# A Helical Minibinder on a Strand and Two Loops of a VOC Family Protein

The most distinctive residue of this site is a phenylalanine on a β-strand of the target. A second phenylalanine lies two residues before it and an arginine two residues after it, so one short stretch of strand offers both greasy, aromatic surface and positive charge. Two loops border the strand: one carries a glutamate, the other is rich in proline.

The target is a VOC (vicinal oxygen chelate) family protein, and the sequence shown may be one domain of it. The binder is an 89-residue helical minibinder. All structures here are computed models, and the effects on binding, however believable, are predictions, not measurements.

Target sequence: MNITWITIHVKNMDVSKRFYCDVLGLTVKHEMAPRPGMKICFLDGGTIDYELIEDADHPDITIGESVSVAFLVGSLDKKIDELKKKGVKNIVGPIQPAPTVRFIFIRDPDGMTIQLAEYL

Starting binder sequence: DNRAARELARLLREKGFSKEEVRRIMRSIRRDLRSIAERLGFTDEEFRRLADRFISVLIKAVKQIDSKALIRKVIRQSQSQLMLYYEQQ

The two are predicted to dock like this:
């Protein structure tokens, strides 16, 4: 068996799509609206899809502290510059705990911890 | 040496960690650093360099964070990456 997607519940689909697509550079694979007040968007995460769900029937979202999502980037310095130009605040890092890896942490609009990492 | 460790401990207290929480965090860090040094046969000077470098990385990161949960995550992930690197040496 294989991991195929991760589901993240969001308060506002438009806000979250701007963050993941316009700011982080992910692309939409497909979208659907299964019923009034529910929106689903699958983002291409490479090997694993990143599913965003907005549901008016469940508007309150609590992000657990034990979870974060990591994306590999080709150049962390270039990504940091892009994030700053696009107005992302509260970038933590860069952190290099060992010679072979650097990373930063940011938050998505609903408080999900996002890690961007570069292997060196 | 002890200066970097004292600074990190003080910073964690400023971020809202209890005295007991700080003690547990610092003990975990020191245990991992000593484990590396013992396994690889580090001299005292090599151990001090490793400890100072790693703890300084943590201090720099923790200064940027107000959330205790994120501070814990950064410290734990940094420790695990350090341990992983030295397992391969």
């Amino acid at each position: 068996m294989n991991i195929t997607w991760i589901t993240i519940h969001v308060k506002n689909m438009d806000v979250s799509k701007r963050f993941y697509c316009d700011v982080l550079g992910l692309t939409v694979k497909h979208e659907m609206a299964p019923r009034p007040g529910m929106k689903i968007c699958f983002l291409d995460g490479g090997t694993i899809d990143y599913e965003l769900i907005e549901d008016a029937d469940h508007p309150d979202i609590t992000i657990g502290e034990s979870v974060s999502v990591a994306f590999l980037v080709g150049s962390l310095d270039k990504k940091i510059d892009e994030l700053k130009k696009k107005g992302v605040k509260n970038i933590v890092g860069p952190i290099q705990p060992a010679p072979t890896v650097r990373f930063i942490f940011i938050r998505d609009p609903d408080g999900m911890t996002i890690q961007l990492a570069e292997y060196l | 040496d002890n200066r970097a460790a004292r600074e990190l401990a003080r910073l964690l207290r400023e971020k809202g960690f209890s005295k007991e929480e700080v003690r547990r965090i610092m003990r975990s860090i020191r245990r991992d650093l000593r484990s590396i040094a013992e396994r690889l046969g580090f001299t005292d000077e090599e151990f001090r360099r490793l400890a100072d470098r790693f703890i300084s990385v943590l201090i720099k990161a923790v200064k940027q964070i107000d959330s205790k949960a994120l501070i814990r995550k950064v410290i734990r992930q940094s420790q695990s990456q350090l341990m992983l690197y030295y397992e391969q040496q």

The central phenylalanine is the target's Phe105, with Phe103 and Arg107 on either side. In the starting design, Leu70, Val74 and Gln77 on the binder's helix 4 packed against Phe105. Ala61 and Gln64 on helix 3 faced the loop around Gly93 and Ile95, Lys73 reached the Glu65 loop, and Tyr85 covered Ala98, Pro99 and Thr100. This design was the first current lead. Each variant below changed the current lead of its moment.

## The Glu65 loop and the far end of helix 4

The first variant combined Lys73→Glu + Tyr85→Ile, both on helix 4. Lys73 had hydrogen-bonded to the backbone of the target's Glu65 and Val67 and packed on Ser68, while Tyr85 lay over Ala98, Pro99 and Thr100. The pair was predicted to strongly destabilize the complex, and the lead stayed as it was. Neither new side chain settled into a reliable modelled position. A likely factor is charge, since Glu73 would bring a negative group towards the target's own Glu65.

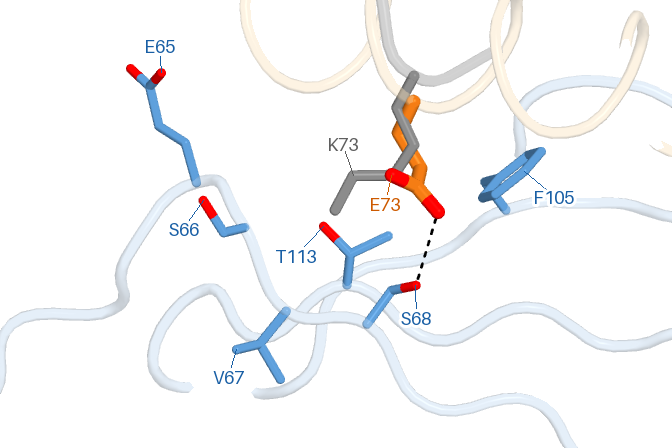
Lys73→Glu on the binder, with the old side chain in gray, the new one in orange and target residues including Glu65, Val67 and Ser68 in blue. The close-ups each come from a single predicted structure, whose polar contacts are dashed; the description keeps to bonds found in a majority of the models.

Next came Arg53→Tyr + Lys73→Gln. Arg53, on helix 3, had no steady contact with the target; Lys73 had the contacts just described. This variant was predicted to stabilize the complex and became the current lead. Tyr53 now hydrogen-bonded to the backbone of Gln96. Gln73 kept the hydrogen bonds to the loop backbone and added one to the Thr113 side chain. Elsewhere, the binder's Ser67 hydrogen-bonded to Arg107 and Leu70 packed on it, though Val74 lost Ile95. Glutamine probably suits position 73 because it is polar without carrying a charge, but the two mutations were not separated.

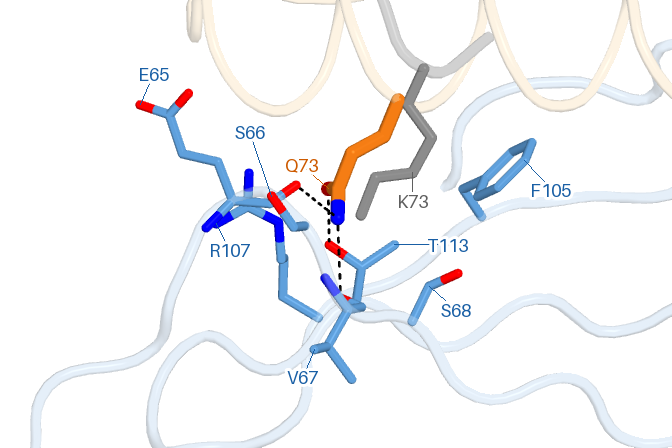
Lys73→Gln on the binder, near the target's Glu65, Val67, Arg107 and Thr113.

The following variant paired Ala69→Lys + Tyr85→Glu. Ala69, on helix 4, packed on Glu65, and Tyr85 still covered Ala98 to Thr100. Together the mutations were predicted to destabilize the complex, so neither was kept. Yet the contacts had, if anything, grown: Lys69 hydrogen-bonded to the backbone of Ile63 and still packed on Glu65, while Glu85 kept its neighbors and hydrogen-bonded to Thr100. The contacts do not explain this result.

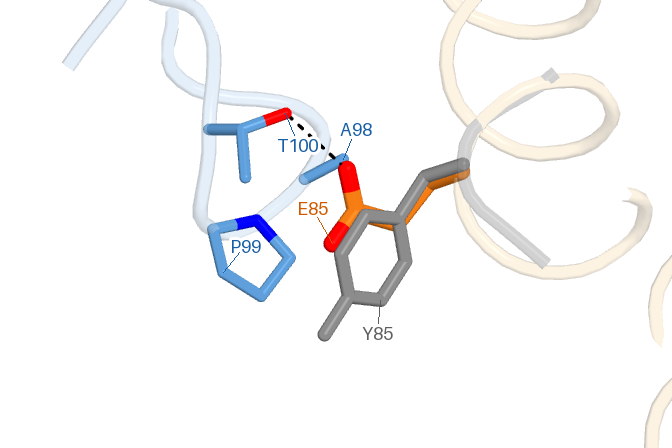
Tyr85→Glu on the binder, beside the target's Ala98, Pro99 and Thr100.

## The proline-rich loop and the Gly93 backbone

Asp1→Ser + Ser78→Thr came next. Asp1, at the binder's loose N-terminus, touched nothing on the target, and Ser78 on helix 4 packed on Pro97. The variant was predicted to stabilize the complex and took over as the current lead. Ser1 remained free of contacts, whereas Thr78 packed on Ile95, Pro97 and Phe103. The extra methyl group of threonine plausibly gave this greasy patch more to pack against.

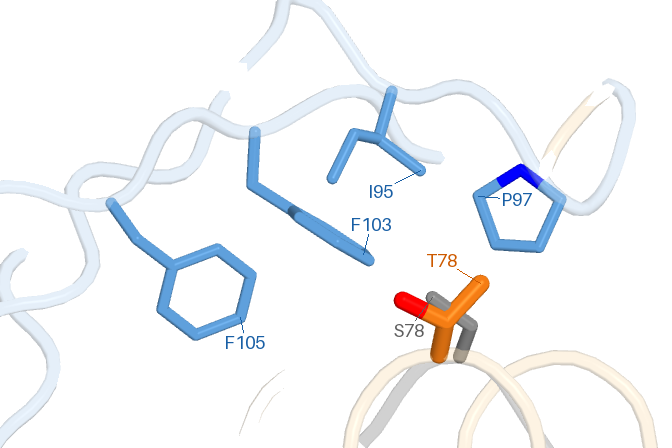
Ser78→Thr on the binder, facing the target's Ile95, Pro97 and Phe103.

Another variant carried Gln64→Val + Arg76→Asn. On helix 3, Gln64 hydrogen-bonded to the backbone of Gly93; on helix 4, Arg76 did the same with the backbone of Glu65. The complex was predicted to be destabilized, and the lead was retained. Neither Val64 nor Asn76 held a steady contact with the target. The simplest inference is the loss of two hydrogen bonds: valine's side chain cannot form one, and asparagine is much shorter than arginine.

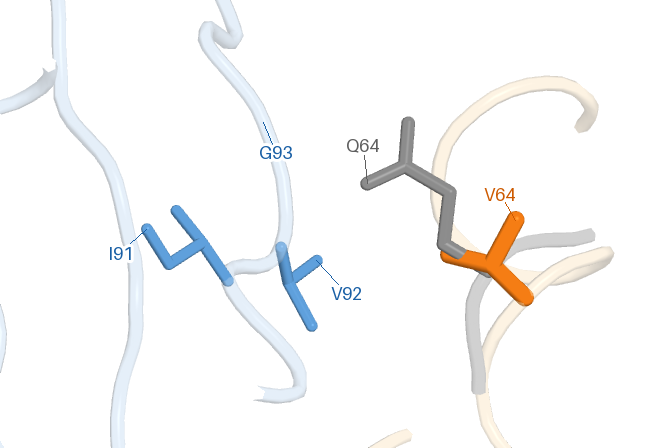
Gln64→Val on the binder, near the target's Ile91, Val92 and Gly93.

## The Phe105 and Arg107 strand

Attention now moves to the strand, with Ala61→Leu + Leu70→Met. Ala61 on helix 3 packed on Ile95, and Leu70 on helix 4 packed on Arg107 and Thr113. This combination was predicted to destabilize the complex and was dropped. Leu61 reached Val92, Ile95 and Phe105, but Met70 kept only Arg107. The binder's Phe54 also came away from Pro97, and Gln73 no longer packed on Thr113. Crowding by the larger residue at 61 may have contributed.

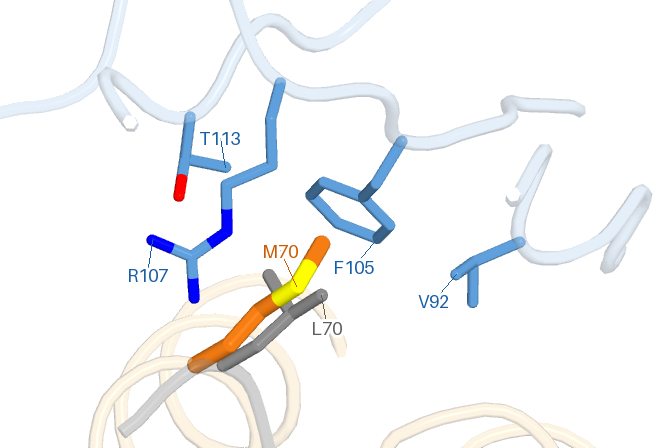
Leu70→Met on the binder, near the target's Val92, Phe105, Arg107 and Thr113.

Aromatic rings were then placed at the same two positions: Ala61→Phe + Leu70→Phe, replacing the same small contacts. The prediction was that this would strongly destabilize the complex, and the lead did not change. Phe61 packed on Val92 and Ile95, and Phe70 spread across Val92, Phe105, Arg107 and Thr113. Even so, Phe54 again lost Pro97 and Gln73 its packing on Thr113. Bulk at position 61 is again a reasonable suspect, though not an isolated one.

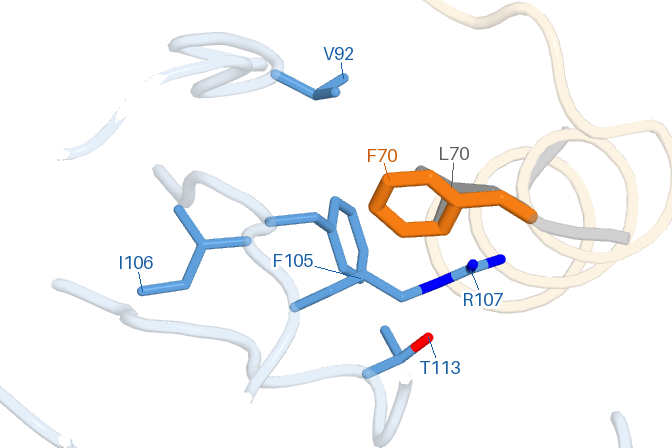
Leu70→Phe on the binder, near the target's Val92, Phe105, Ile106, Arg107 and Thr113.

In Leu70→Ile + Gln73→Arg, the first position had packed on Arg107 and Thr113, and the second had bonded to the Glu65 loop and Thr113. The variant was predicted to strongly destabilize the complex, leaving the lead in place. Ile70 lost Thr113, while Arg73 kept every contact glutamine had made. So small a change in contacts does not account for so large an effect.

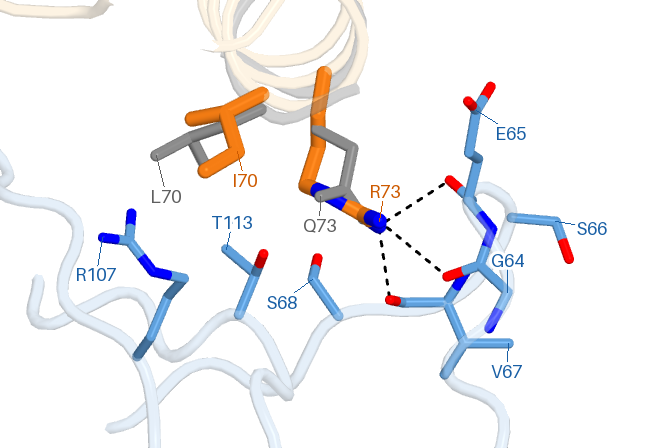
Leu70→Ile and Gln73→Arg on the binder, near the target's Glu65, Val67, Arg107 and Thr113.

Leu70→Tyr + Thr78→Leu followed. The old residues were Leu70, on Arg107 and Thr113, and Thr78, on Ile95, Pro97 and Phe103. Predicted to destabilize the complex, the pair was not carried forward. Tyr70 nevertheless gained Val92 and Phe105, Leu78 kept all three of its neighbors, and Arg76 formed a salt bridge with Glu65. Against that, Phe54 left Pro97 and Ala61 left Ile95. The contacts point both ways and settle nothing.

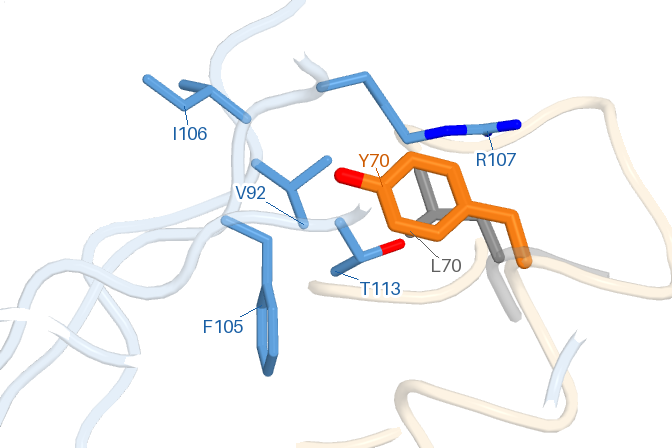
Leu70→Tyr on the binder, near the target's Val92, Phe105, Arg107 and Thr113.

## The loop before helix 4 and its partner Arg107

Ser67 lies in the loop just before helix 4, where it hydrogen-bonded to Arg107. It was changed in Ser67→Asp + Thr78→Pro, the second mutation replacing the threonine on Ile95, Pro97 and Phe103. The complex was predicted to be strongly destabilized, and the lead stood. Asp67 did form a salt bridge with Arg107, and Pro78 touched the same three residues as before. The likelier problem is proline itself, which disrupts the hydrogen bonding inside a helix.

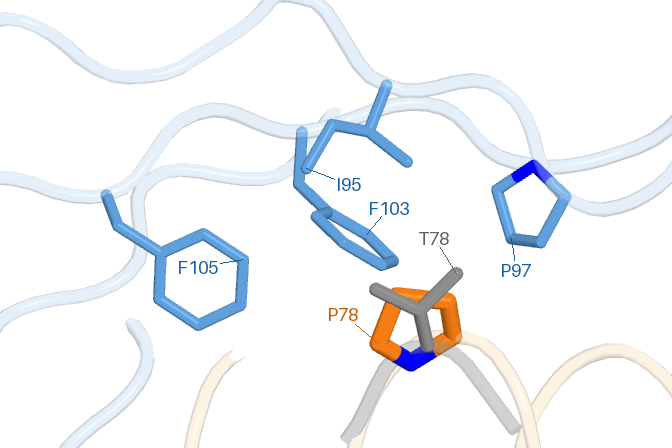
Thr78→Pro on the binder, near the target's Ile95, Pro97 and Phe103.

A triple variant, Val57→Ser + Leu70→Phe + Gln81→Leu, altered both helices. Val57 only grazed Ile95 and Gln96, Leu70 sat on Arg107 and Thr113, and Gln81 packed on Phe103. It was predicted to destabilize the complex, so the lead was unchanged. Phe70 packed on Val92, Phe105, Ile106, Arg107 and Thr113, and Gln64 gained a hydrogen bond to the backbone of Ile91. Leu81 kept Phe103, and Ser57 barely met Ile95. These contacts offer no clear cause.

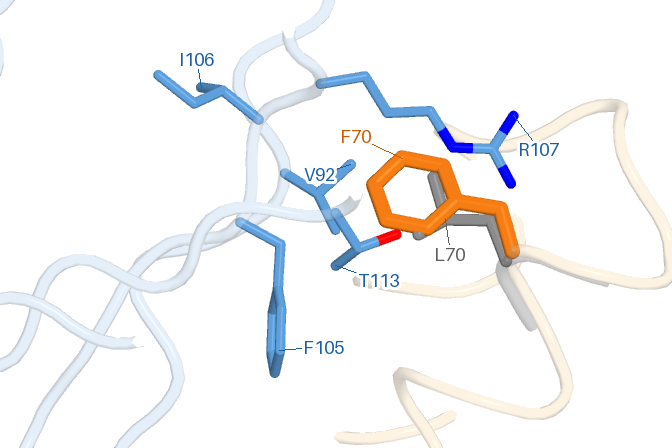
Leu70→Phe on the binder, near the target's Val92, Phe105, Ile106, Arg107 and Thr113.

Another triple, Asp66→Glu + Ser67→Asp + Leu70→Phe, changed the loop and the start of helix 4. Asp66 had no steady target contact, Ser67 hydrogen-bonded to Arg107, and Leu70 packed on Arg107 and Thr113. This one was predicted to stabilize the complex and became the current lead. Glu66 still touched nothing, Asp67 formed a salt bridge with Arg107, and Phe70 covered the same five residues as in the previous variant. Opposite charges at 67 and a broad aromatic surface at 70 plausibly worked together; their shares cannot be told apart.

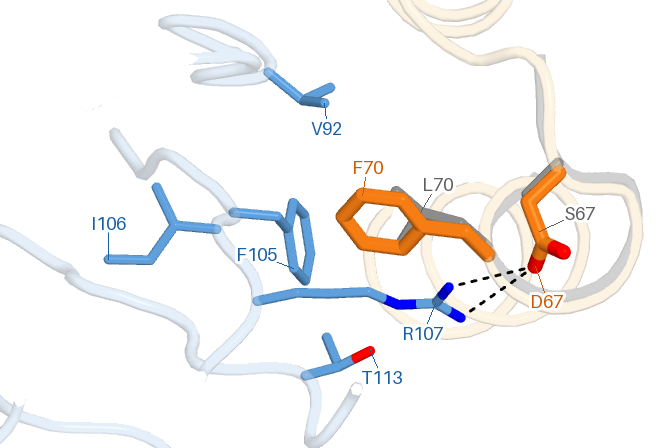
Ser67→Asp and Leu70→Phe on the binder, near the target's Val92, Phe105, Arg107 and Thr113.

## The periphery and the polar edge of helix 4

Arg31→Gln + Glu87→Met altered helix 2 and the end of helix 4, at two positions without steady target contacts. The complex was predicted to be neither stabilized nor destabilized to any clear degree, and the lead was kept. The new residues made no steady contacts either, which fits the flat result.

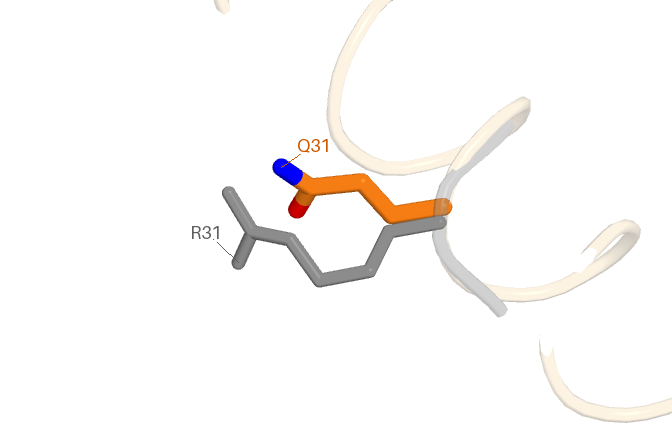
Arg31→Gln on the binder, with no target residue close enough to be drawn.

Gln77→Thr + Thr78→Met returned to the interface. Gln77 hydrogen-bonded to Ser68 and Gln115 and packed on Phe105; Thr78 packed on Ile95, Pro97 and Phe103. The variant was predicted to strongly destabilize the complex and was set aside. Met78 kept its neighbors, but Thr77 packed only on Phe103 and Phe105, without either hydrogen bond. Threonine is shorter than glutamine, so lost reach is a fair inference.

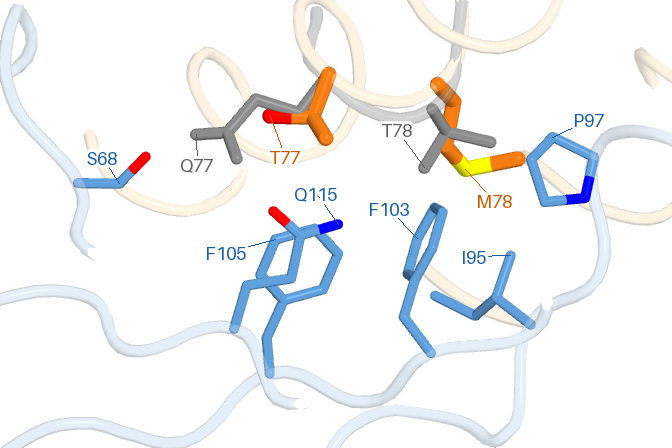
Gln77→Thr and Thr78→Met on the binder, near the target's Ser68, Pro97, Phe105 and Gln115.

With Ile65→Trp + Arg76→Met, the loop residue Ile65 had packed on Val92, and Arg76 had formed a salt bridge with Glu65. The prediction was a strongly destabilized complex, and the lead remained. Trp65 added Asn90 to Val92, but Met76 held no steady contact, and Arg72 also lost Glu65. Methionine has no charge to pair with glutamate, which may explain part of the effect.

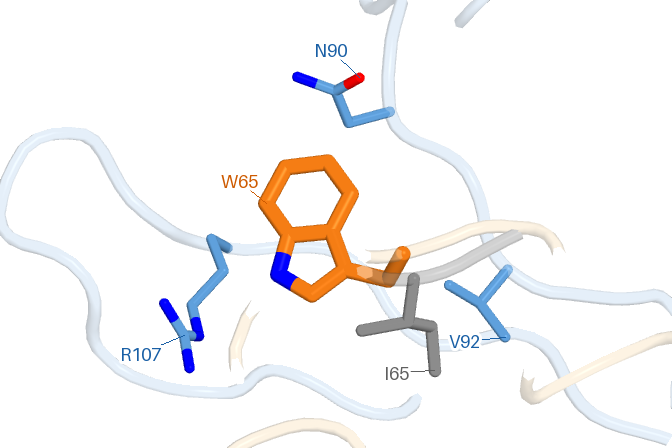
Ile65→Trp on the binder, near the target's Asn90, Val92 and Arg107.

## Helix 3 and the strand together

Ala61→Val + Phe70→Tyr + Thr78→Ser touched three packing positions: Ala61 on Ile95, Phe70 on its five strand-side neighbors, and Thr78 on Ile95, Pro97 and Phe103. The trio was predicted to strongly destabilize the complex and was not adopted. Val61 added Val92, Tyr70 lost Ile106, and Ser78 only skimmed its former partners. The smaller serine probably weakened the packing there.

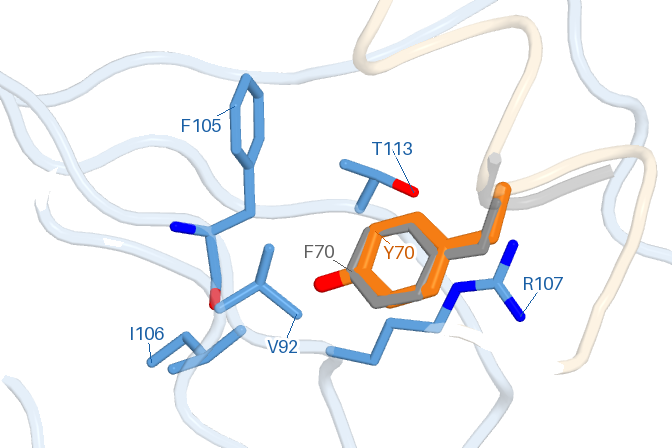
Phe70→Tyr on the binder, near the target's Val92, Phe105, Ile106, Arg107 and Thr113.

Gln64→Asn + Phe70→His + Gln81→Lys began from Gln64 bonded to the backbone of Ile91 and Gly93 and packed on Val92, Phe70 on its five neighbors, and Gln81 on Phe103. It was predicted to strongly destabilize the complex, and the lead held. Asn64 lost every steady contact. His70 hydrogen-bonded to Thr113 but packed only on Arg107 and Thr113, while Lys81 kept Phe103. Asparagine's shorter side chain and histidine's greater polarity both fit the losses.

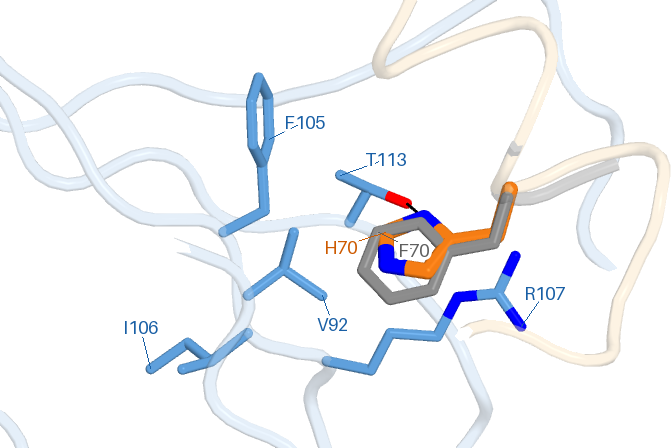
Phe70→His on the binder, near the target's Val92, Phe105, Arg107 and Thr113.

Ala69→Arg + Tyr85→Val replaced the alanine packed on Glu65 and the tyrosine over Ala98, Pro99 and Thr100. The pair was predicted to destabilize the complex, and the lead was not replaced. Arg69 hydrogen-bonded to the backbone of Ile63, Gly64 and Gly111, but it also lay close to Arg107, and Val85 kept only Ala98. Repulsion between the two arginines may have offset the added bonds.

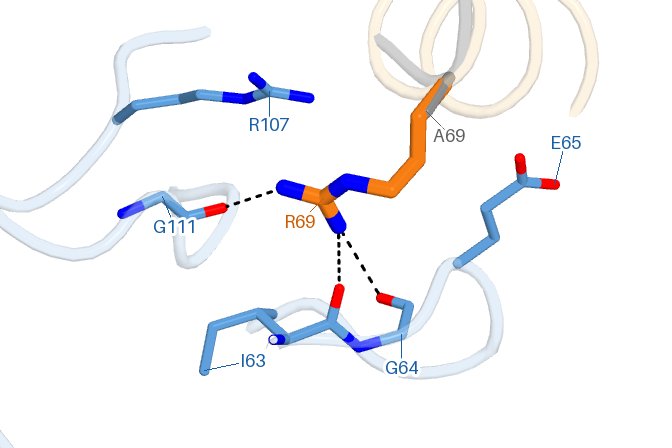
Ala69→Arg on the binder, near the target's Ile63, Glu65, Arg107 and Gly111.

## The overall best design

The best design overall was the variant that introduced Glu66, Asp67 and Phe70, which also carried Ser1, Tyr53, Gln73 and Thr78 from earlier leads. Compared with the starting design, it was predicted to strongly stabilize the complex.

Final binder sequence: SNRAARELARLLREKGFSKEEVRRIMRSIRRDLRSIAERLGFTDEEFRRLADYFISVLIKAVKQIEDKAFIRQVIRQTQSQLMLYYEQQ

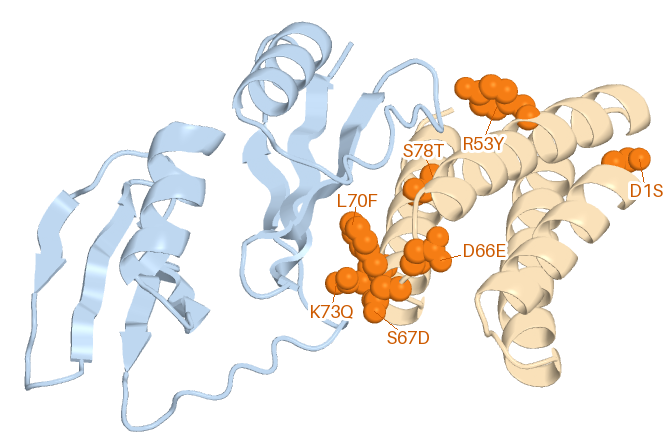
The whole final complex, with the target in pale blue, the binder in pale orange and the side chains that differ from the start as orange spheres.

## What this target wants from a binder

The predictions favor a broad aromatic residue at position 70, over Val92, Phe105 and Arg107. Phenylalanine succeeded only alongside Asp67 and Glu66, however, and failed in two other combinations; methionine, isoleucine, tyrosine and histidine appeared only in losing variants. Facing Arg107, a negative side chain at 67 looks suitable, though it could not rescue a variant with proline at 78.

Around Glu65, the predictions favor neutral, polar glutamine at 73 and a long, positive arginine at 76. Glutamines at 64 and 77 appear worth keeping for their hydrogen bonds, since shorter or nonpolar substitutes lost them. Tyr53 is a promising partner for the Gln96 backbone, although it was only tested together with Gln73.

Against Ile95, Pro97 and Phe103, threonine at 78 fared better than serine, leucine, methionine or proline, always with other mutations present. Small alanines at 61 and 69 and the tyrosine at 85 also seem best left alone: every replacement tried there lost, but never by itself. What to avoid, then, is bulk at 61, negative charge near Glu65, added positive charge near Arg107, and proline within helix 4. Above all, several losing variants gained contacts, so a longer list of contacts is not by itself a sign of a better design.